User: The target is the putative HTH-type transcriptional regulator YusO.

Target sequence: MDILDGFYCFRIGAVTRRLWRYVNSEYAKYGITVGQTFILFDLLNHDGSPVKDVAERVQVDSPAVTGFVDRLVREGLVERVMDQDDRRVMKLHLTPKGRDLAVTLLPVAQTLNKKIEELVGKKEITKLLEILDIIEEAV

Starting binder: QSQAELLAADYEDIIEAHAESYFKRLDGGAKKLTKAQEKKVKQIKSKFKEKAAGMNVDDLLLVQEMLMPGGGDHRAADAMVAALEAQI

Modelled complex:
Amino acid sequence: MDILDGFYCFRIGAVTRRLWRYVNSEYAKYGITVGQTFILFDLLNHDGSPVKDVAERVQVDSPAVTGFVDRLVREGLVERVMDQDDRRVMKLHLTPKGRDLAVTLLPVAQTLNKKIEELVGKKEITKLLEILDIIEEAV
Amino acid sequence: QSQAELLAADYEDIIEAHAESYFKRLDGGAKKLTKAQEKKVKQIKSKFKEKAAGMNVDDLLLVQEMLMPGGGDHRAADAMVAALEAQI
């Protein structure tokens, strides 16, 4: 029995990377990464948000969000608009192209979730999410 | 574009943003980089691009953990920025 198989941080990290590899391989067909989709989906619900608010909701540090946004702006999917009340604040908006892509990607994301549910079982996924909540709160 | 190329492109932009943050924090939270720092940021981004060209998807996903830790912990990203700067 391999000692590392008993270490939860090793197992969770390895599974996370395999899951991201799988999801990214599906998103590559659309020319995007899973990280980019976190920004697109967040803005679908919260259009006009500053970087710090997006970063808080997607649980990624602001420099990483800035890097994703720089890419999305160059691709014409997101635009920065200066806040009329505070010129130091830039708000992030989906462009029409970005909104169309985000809407197209929602059923793709849902299909990927369904495949995972079929492999594991819906009850077990629900329990996993509860366990992940407990771990996240404790650490 | 392959998965590796897409990931590398994201991380080039992310490392650039981390390098900017790193230098601003060294200057006590400055709002702007100096011209010398802007040059270093470009060199760091270029050095990362050079190294990333040889990485497969698995390597790039490990880089993600260093660049996107969450929770405001800059230590791993700062270490990567410093290591790249040292190679310039």
């Amino acid at each position: 029995m391999d000692i590392l198989d008993g270490f939860y941080c090793f197992r969770i990290g390895a599974v996370t990377r395999r899951l991201w590899r799988y999801v990214n391989s599906e998103y590559a067909k659309y020319g995007i990464t899973v990280g980019q989709t976190f920004i697109l989906f967040d803005l679908l619900n919260h259009d006009g948000s500053p970087v710090k608010d997006v970063a808080e909701r997607v649980q990624v540090d602001s420099p990483a969000v800035t890097g994703f946004v720089d890419r999305l702006v160059r691709e014409g999917l997101v635009e920065r608009v200066m806040d009329q009340d505070d010129r130091r604040v830039m708000k992030l908006h989906l462009t029409p192209k970005g909104r169309d892509l985000a809407v197209t990607l929602l059923p793709v994301a849902q299909t990927l979730n369904k495949k995972i549910e079929e492999l594991v079982g819906k009850k077990e996924i629900t329990k996993l999410l509860e366990i992940l909540d407990i771990i996240e709160e404790a650490v | 574009q392959s998965q590796a190329e897409l990931l590398a492109a994201d991380y080039e932009d992310i490392i650039e943003a981390h390098a900017e943050s790193y230098f601003k924090r060294l200057d006590g939270g400055a709002k702007k980089l100096t011209k010398a720092q802007e040059k270093k940021v470009k060199q760091i981004k270029s050095k990362f691009k050079e190294k990333a060209a040889g990485m497969n998807v698995d390597d790039l996903l490990l880089v993600q953990e260093m660049l996107m830790p969450g929770g405001g912990d800059h230590r791993a990203a700062d270490a990567m920025v410093a290591a790249l700067e040292a190679q310039i």

All structures and binding effects here are computed estimates that experiments would have to confirm.

Quick sanity check on the binder swap A9E: predicted gain, loss, or wash?

Expert: A wash. The binder's Ala9 hydrogen-bonds to target Arg71 through its backbone, whereas Glu9 rests against that arginine and forms a salt bridge. Binder Gln3 also gains a hydrogen bond to the backbone of target Arg21. Exposed charge pairs compete with water, which may explain the lack of benefit. The starting binder remains the working design.

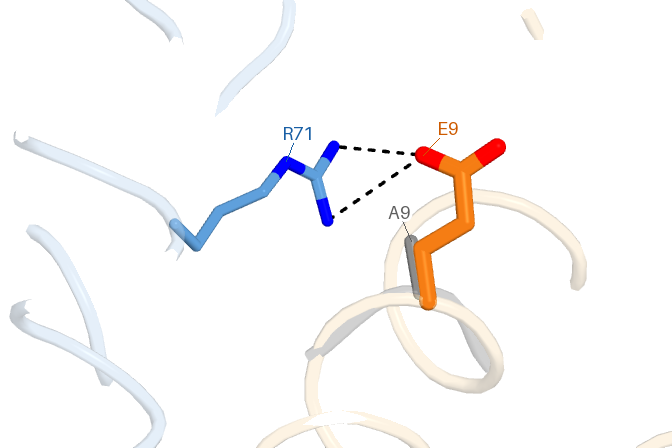
A9E beside target Arg71, with the old side chain gray, the new one orange and the target blue. These views use one predicted model apiece and draw its polar contacts as dashes; the discussion ignores those that don't recur across predictions.

User: Describe the change in predicted affinity from A9G, Q64E and G72L together.

Expert: Predicted affinity falls. Binder Gly9 keeps the backbone bond to target Arg71, and Glu64 still lies against target Trp20. In the binder's loop, Leu72 trades glycine's backbone hydrogen bond to target Asp61 for packing against Val60 and Asp61. That trade is a plausible cause, though the swaps aren't separated.

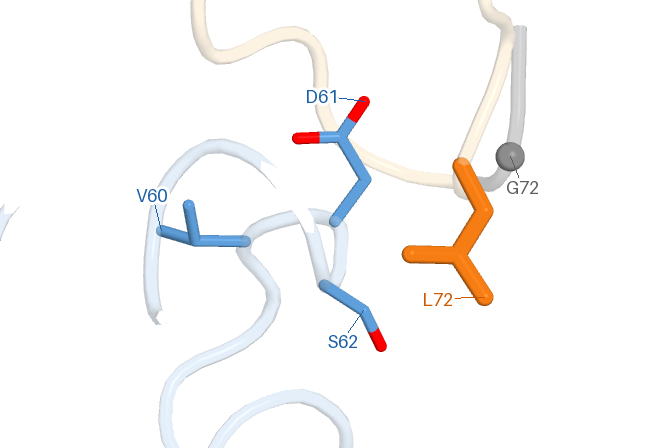
G72L with target Val60, Asp61 and Ser62.

User: Hypothetically, would Q3W, A17I and D58Y make this binder worse at binding or better?

Expert: Far worse, by prediction. In the working design, binder Gln3 meets target Asn24, Ala17 sits against target Pro63 and Thr66, and Asp58 forms a salt bridge with target Arg21. All the replacements are bulkier, but the candidate can't be placed reliably, so its contacts can't identify a culprit.

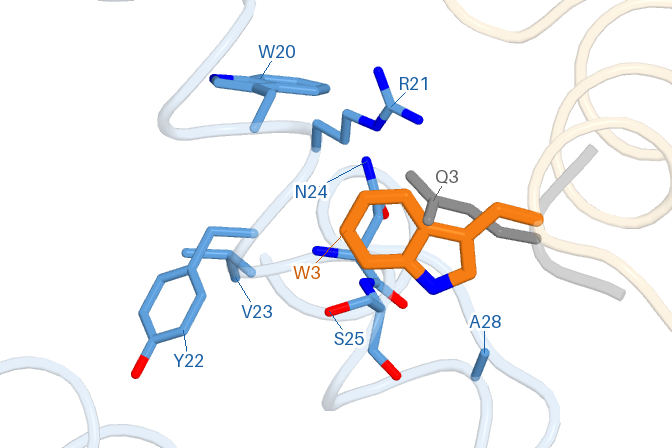
Q3W laid onto the earlier design's pose, with target Trp20, Arg21, Asn24 and their neighbours.

User: Does K45R make the modelled binder–target association less stable?

Expert: No, stability is about the same. Lys45, in the binder's second helix, lies near target Arg74, and arginine leaves that pairing of positive charges in place. Binder Glu16 no longer sits close to the similarly charged target Asp70, but no overall benefit follows.

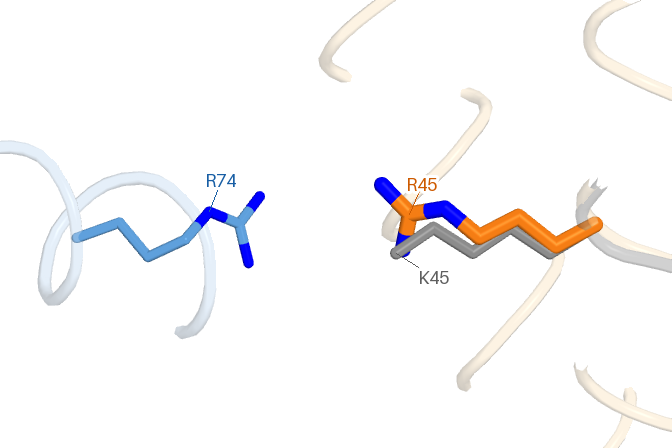
K45R near target Arg74.

User: What's the predicted binding outcome of E65Q?

Expert: No meaningful shift. Glu65, in the binder's third helix, forms a salt bridge with target Arg17. Glutamine is similar in size but neutral, and it hydrogen-bonds to and leans against the same arginine. The charge therefore looks dispensable here.

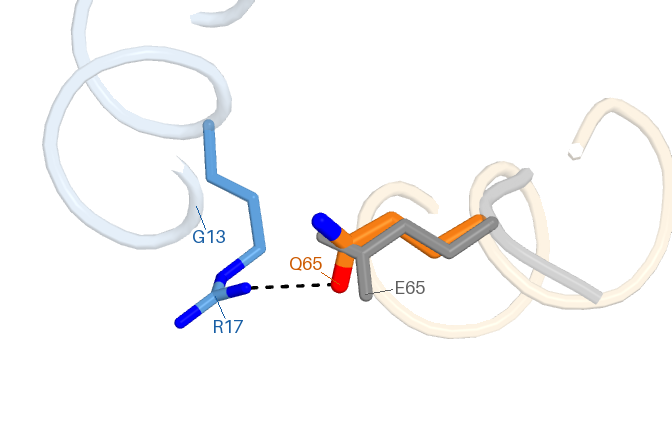
E65Q with target Gly13 and Arg17.

User: Quick check on G70S: gain, loss, or wash?

Expert: A predicted gain. Like glycine, Ser70 in the binder's loop only grazes target Gln59, Val60 and Asp61. However, its neighbour Pro69 gains a backbone-to-backbone hydrogen bond with target Asp61. Serine is less flexible than glycine, so it may favor a loop shape that makes this bond. G70S joins the working design.

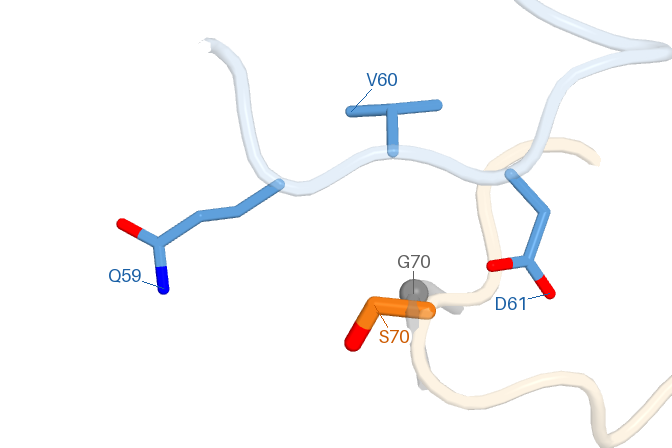
G70S alongside target Gln59, Val60 and Asp61.

User: How does predicted affinity change with D58Y alone?

Expert: It falls sharply. Tyr58, in the binder's third helix, touches and hydrogen-bonds to target Arg21, but cannot reproduce aspartate's salt bridge. Binder Gly71 also loses its backbone bond to target Asp61, while Glu65 adds packing against target Arg17. A compact acid seems to suit this spot better than a large neutral ring.

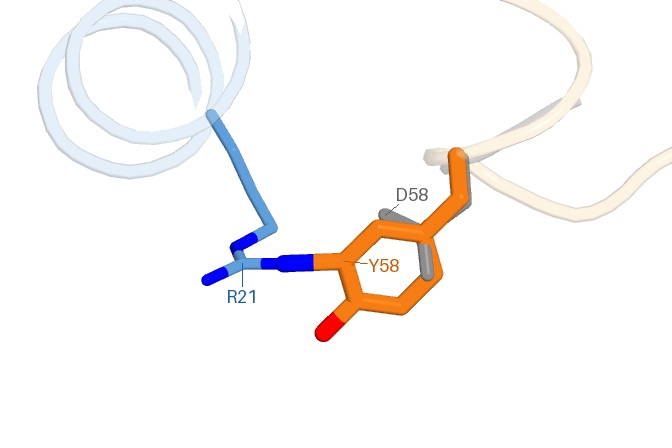
D58Y beside target Arg21.

User: Would L7D be expected to make binding worse or better?

Expert: Much worse. Leu7, in the binder's first helix, rests against target Thr33, and with aspartate there the binder has no dependable placement. One possibility is that a charge is costly in this spot, since aspartate resists shedding water and would sit near the binder's own Asp10.

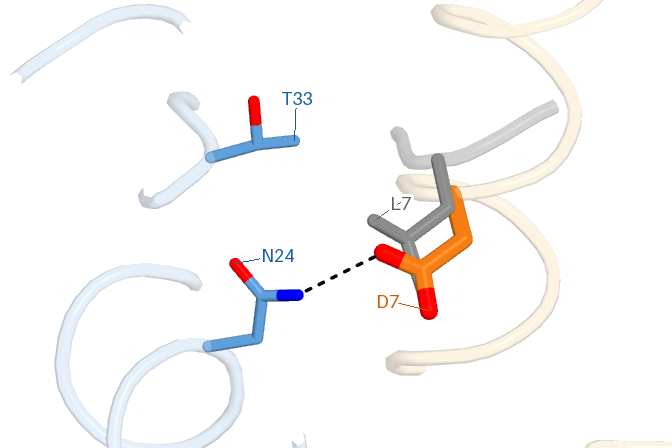
L7D with target Asn24 and Thr33.

User: Do V57E, D58Y and S70H make the predicted association less stable?

Expert: Yes, it becomes less stable. Binder Glu57 lies against target Arg21 as valine does, and His70 makes firmer contact with target Gln59 than serine. Tyr58 again replaces the salt bridge to target Arg21 with a hydrogen bond and packing. Its result alone makes D58Y the leading suspect, although this candidate's drop is smaller.

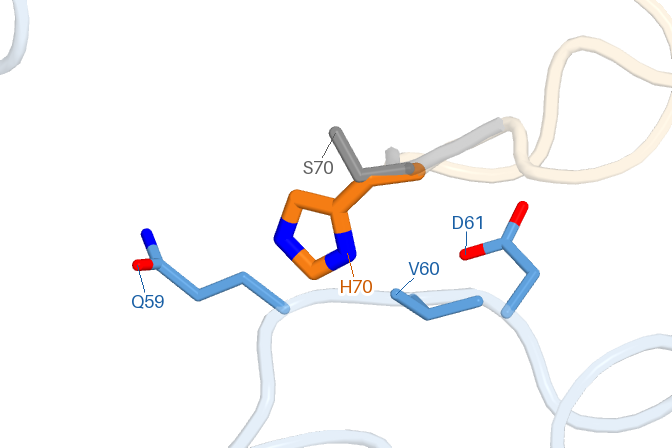
S70H with target Gln59, Val60 and Asp61.

User: What's the binding outcome of D10W, A17T and L62Y?

Expert: A large predicted reduction. Binder Asp10 normally hydrogen-bonds to target Thr33 and Gln36 and touches Phe68, a polar fit that tryptophan is unlikely to match. Yet binder Ala17, against target Pro63 and Thr66, and Leu62, against target Arg17, change too. With no trustworthy bound arrangement, the cause stays open.

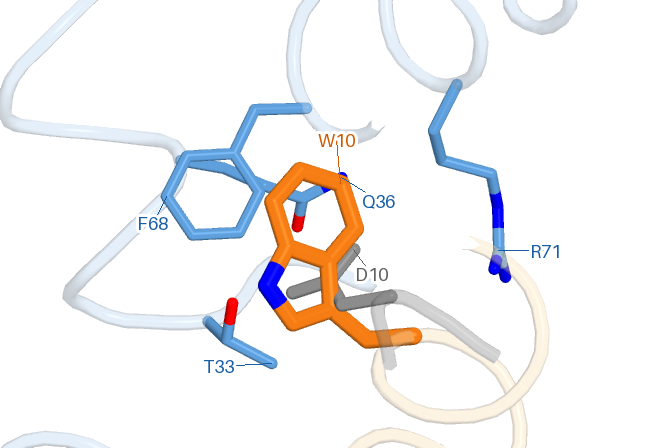
D10W among target Thr33, Gln36, Phe68 and Arg71.

User: Sanity check on I14L: predicted gain, loss, or wash?

Expert: A loss. Either side chain in the binder's first helix contacts target Ala64, Gly67 and Phe68. With leucine, though, target Arg71 loses its hydrogen bond to the binder's Ala9 backbone and its salt bridge to Asp13, while binder Ser21 settles against target Pro63. The different branching may shift how the helix sits.

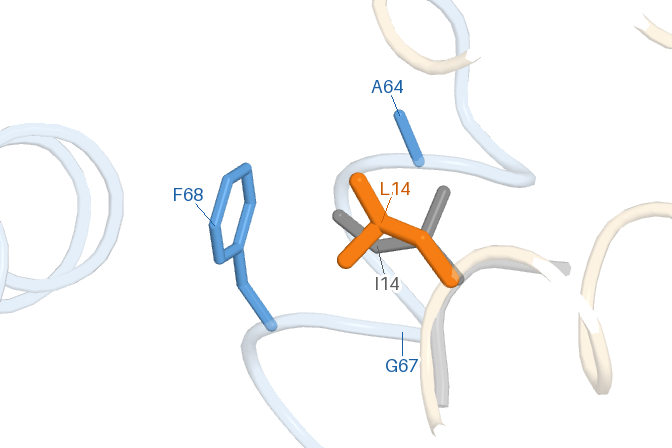
I14L against target Ala64, Gly67 and Phe68.

User: Describe what Q1M, P69I and G72R do to predicted affinity.

Expert: It falls steeply. Binder position 1 stays at the fringe of the interface, but Ile69 and Arg72 lose the backbone bonds that proline and glycine make with target Asp61. Binder Ala9 and Asp13 also lose their bonds to target Arg71, and Leu61 leaves target Trp20. A reshaped loop may disturb the wider fit, though no single swap can be blamed.

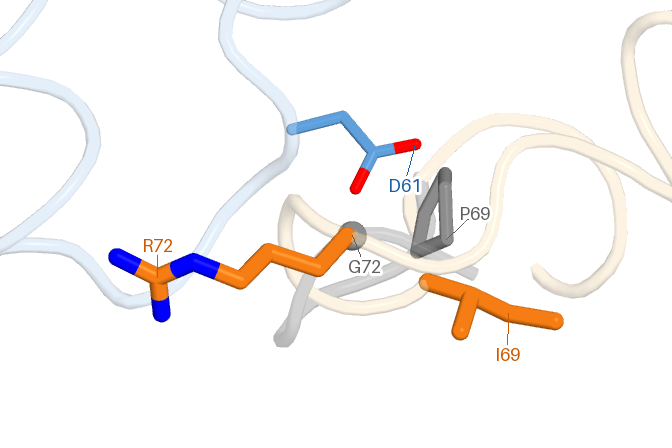
P69I and G72R around target Asp61.

User: Hypothetically, would S21D, D59E and V63I make binding worse or better?

Expert: Better, as modelled. Binder Asp21 sits against target Pro63, which serine only brushes. Positions 59 and 63, in the binder's third helix, have no lasting target contact before or after. Binder Leu7 loses contact with target Thr33, and Glu65 loses its salt bridge to target Arg17. These contacts don't clearly explain the gain, and no swap is isolated. All three enter the working design.

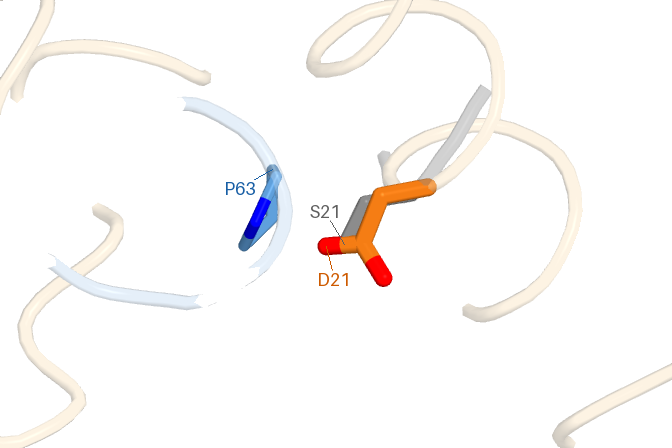
S21D beside target Pro63.

User: Do L61N, M68Q and D73E make the computed association less stable?

Expert: Yes, far less stable. Binder Leu61 lies across target Arg17, Trp20 and Arg21, whereas asparagine hardly reaches that helix. Binder Met68 contacts target Trp20, Val60 and Phe68, but glutamine keeps only Phe68. Binder position 73 stays marginal. Bonds to target Arg71 are also lost, although the binder's Leu7 and Glu65 contacts return. Weaker hydrophobic packing is a likely explanation for the combined result.

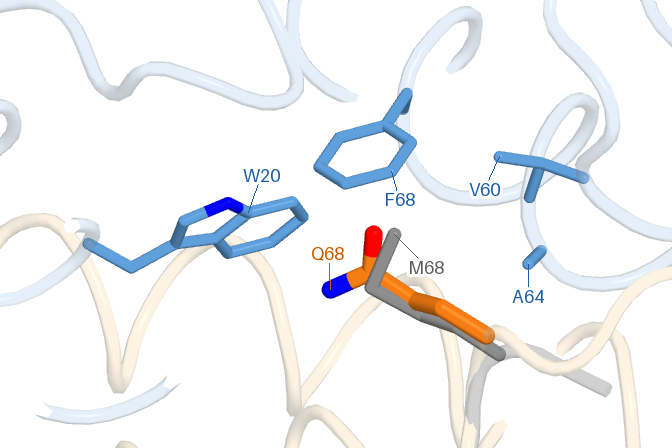
M68Q with target Trp20, Val60, Ala64 and Phe68.

User: What binding outcome is predicted for L61E?

Expert: A reduction. Binder Glu61 stays against target Arg21 and gains a salt bridge to it, but gives up leucine's contacts with Arg17 and Trp20. Added packing from the binder's first helix doesn't compensate. Nonpolar coverage of this patch appears to be worth more than another charge pair.

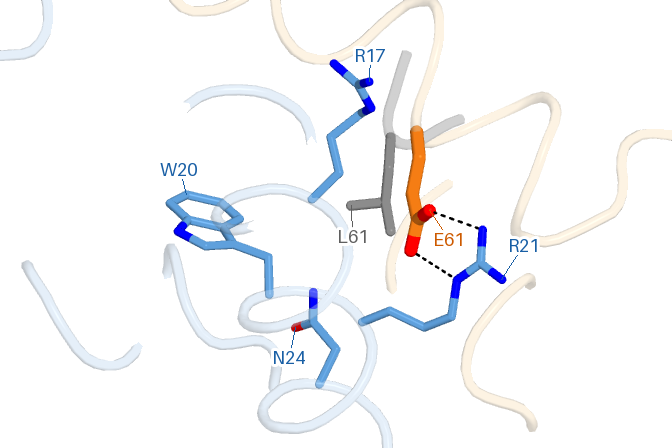
L61E with target Arg17, Trp20, Arg21 and Asn24.

User: Quick check on A9Q, L61W and P69M: gain, loss, or wash?

Expert: A large predicted loss. Binder Gln9 hydrogen-bonds to target Arg71. Trp61 reaches target Thr16 but leaves Arg21, and binder Leu62 comes away from target Arg17. Binder Met69 meets target Trp20 and drops proline's bond to target Asp61, which now bonds to the backbones of binder Met68 and Ser70. The larger side chains may force a poorer fit, but their effects can't be separated.

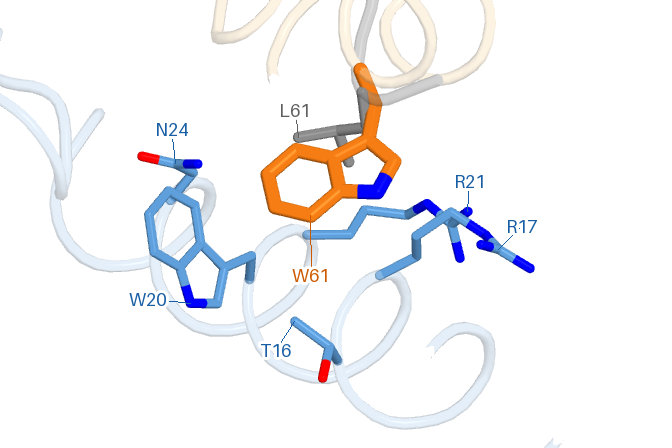
L61W among target Thr16, Arg17, Trp20, Arg21 and Asn24.

User: Describe the change in predicted affinity from L6N, D13T and G71R.

Expert: Predicted affinity falls. Binder Asn6 exchanges leucine's packing against target Ala28 and Gly31 for hydrogen bonding to Arg71. Binder Thr13 bonds to the backbone of target Gly67 but lacks aspartate's salt bridges to Arg71 and Arg74. The binder's own Arg71 lies along target Ala55, Glu56, Val60 and Asp61, without glycine's backbone bond. Together the losses seem to outweigh the additions, which include a salt bridge from binder Asp10 to target Arg71.

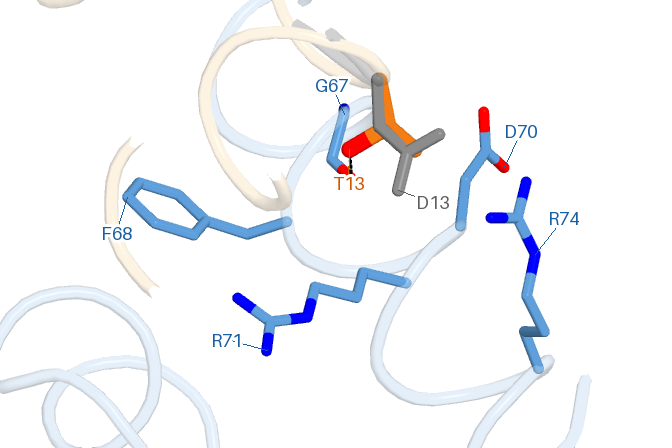
D13T with target Gly67, Phe68, Asp70, Arg71 and Arg74.

User: Would H18F make predicted binding worse or better?

Expert: Neither. Binder His18 rests against target Pro63, and phenylalanine extends that contact to Ala64. Binder His74 also gains a hydrogen bond to target Asp61 and contact with Pro63. Either ring seems acceptable, and the contacts don't explain why the additions bring no gain. The working design keeps histidine.

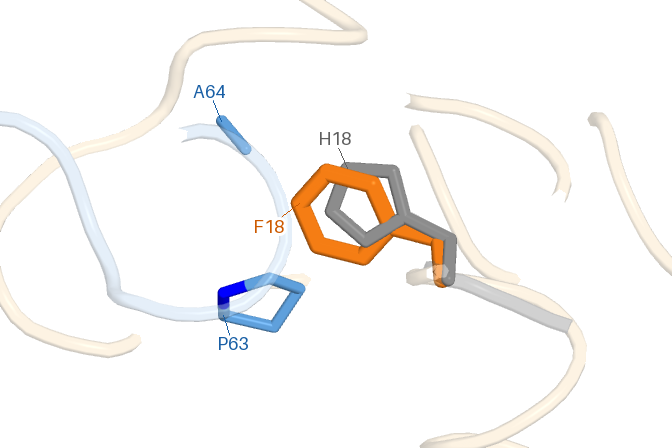
H18F beside target Pro63 and Ala64.

User: Which design comes out best overall, and what does this target want from a binder?

Expert: The working design carrying G70S, S21D, D59E and V63I is best. It is predicted to bind far better than the start, with a confidently modelled interface.

Final sequence: QSQAELLAADYEDIIEAHAEDYFKRLDGGAKKLTKAQEKKVKQIKSKFKEKAAGMNVDELLLIQEMLMPSGGDHRAADAMVAALEAQI

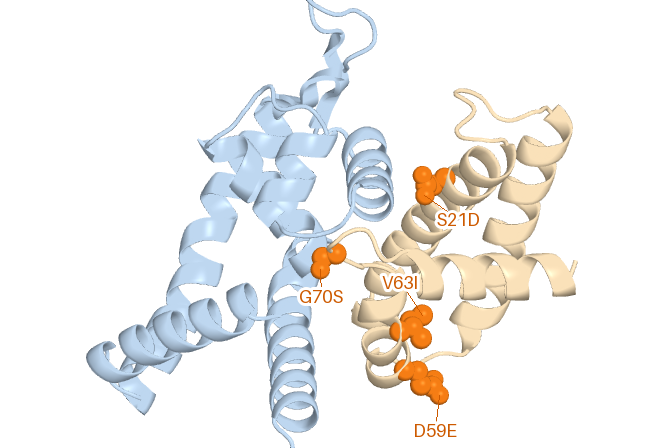
The whole final complex, with the target pale blue, the binder pale orange and side chains that differ from the start as orange spheres.

In the binder's first helix, the predictions favor keeping Asp10 to hydrogen-bond with target Thr33 and Gln36, Asp13 to pair with target Arg71 and Arg74, and Ile14 against target Ala64, Gly67 and Phe68. Nonpolar Leu6 and small Ala17 flank them, though of these positions only 14 is tested alone.

Further along the binder, they favor a compact acid at 58 for target Arg21, and medium-sized hydrophobic side chains, Leu61 and probably Met68, around target Trp20. The binder's loop does best presenting its backbone to target Asp61 through Pro69, Gly71 and Gly72, apparently helped by Ser70.

Binder positions 9, 18, 45 and 65 tolerate the single swaps tried. The predictions disfavor aspartate at 7, leucine at 14, tyrosine at 58 and glutamate at 61, as well as combinations that put bulky residues in the loop. A new salt bridge or extra contact is no assurance of better predicted binding, especially when it displaces existing packing or backbone bonds.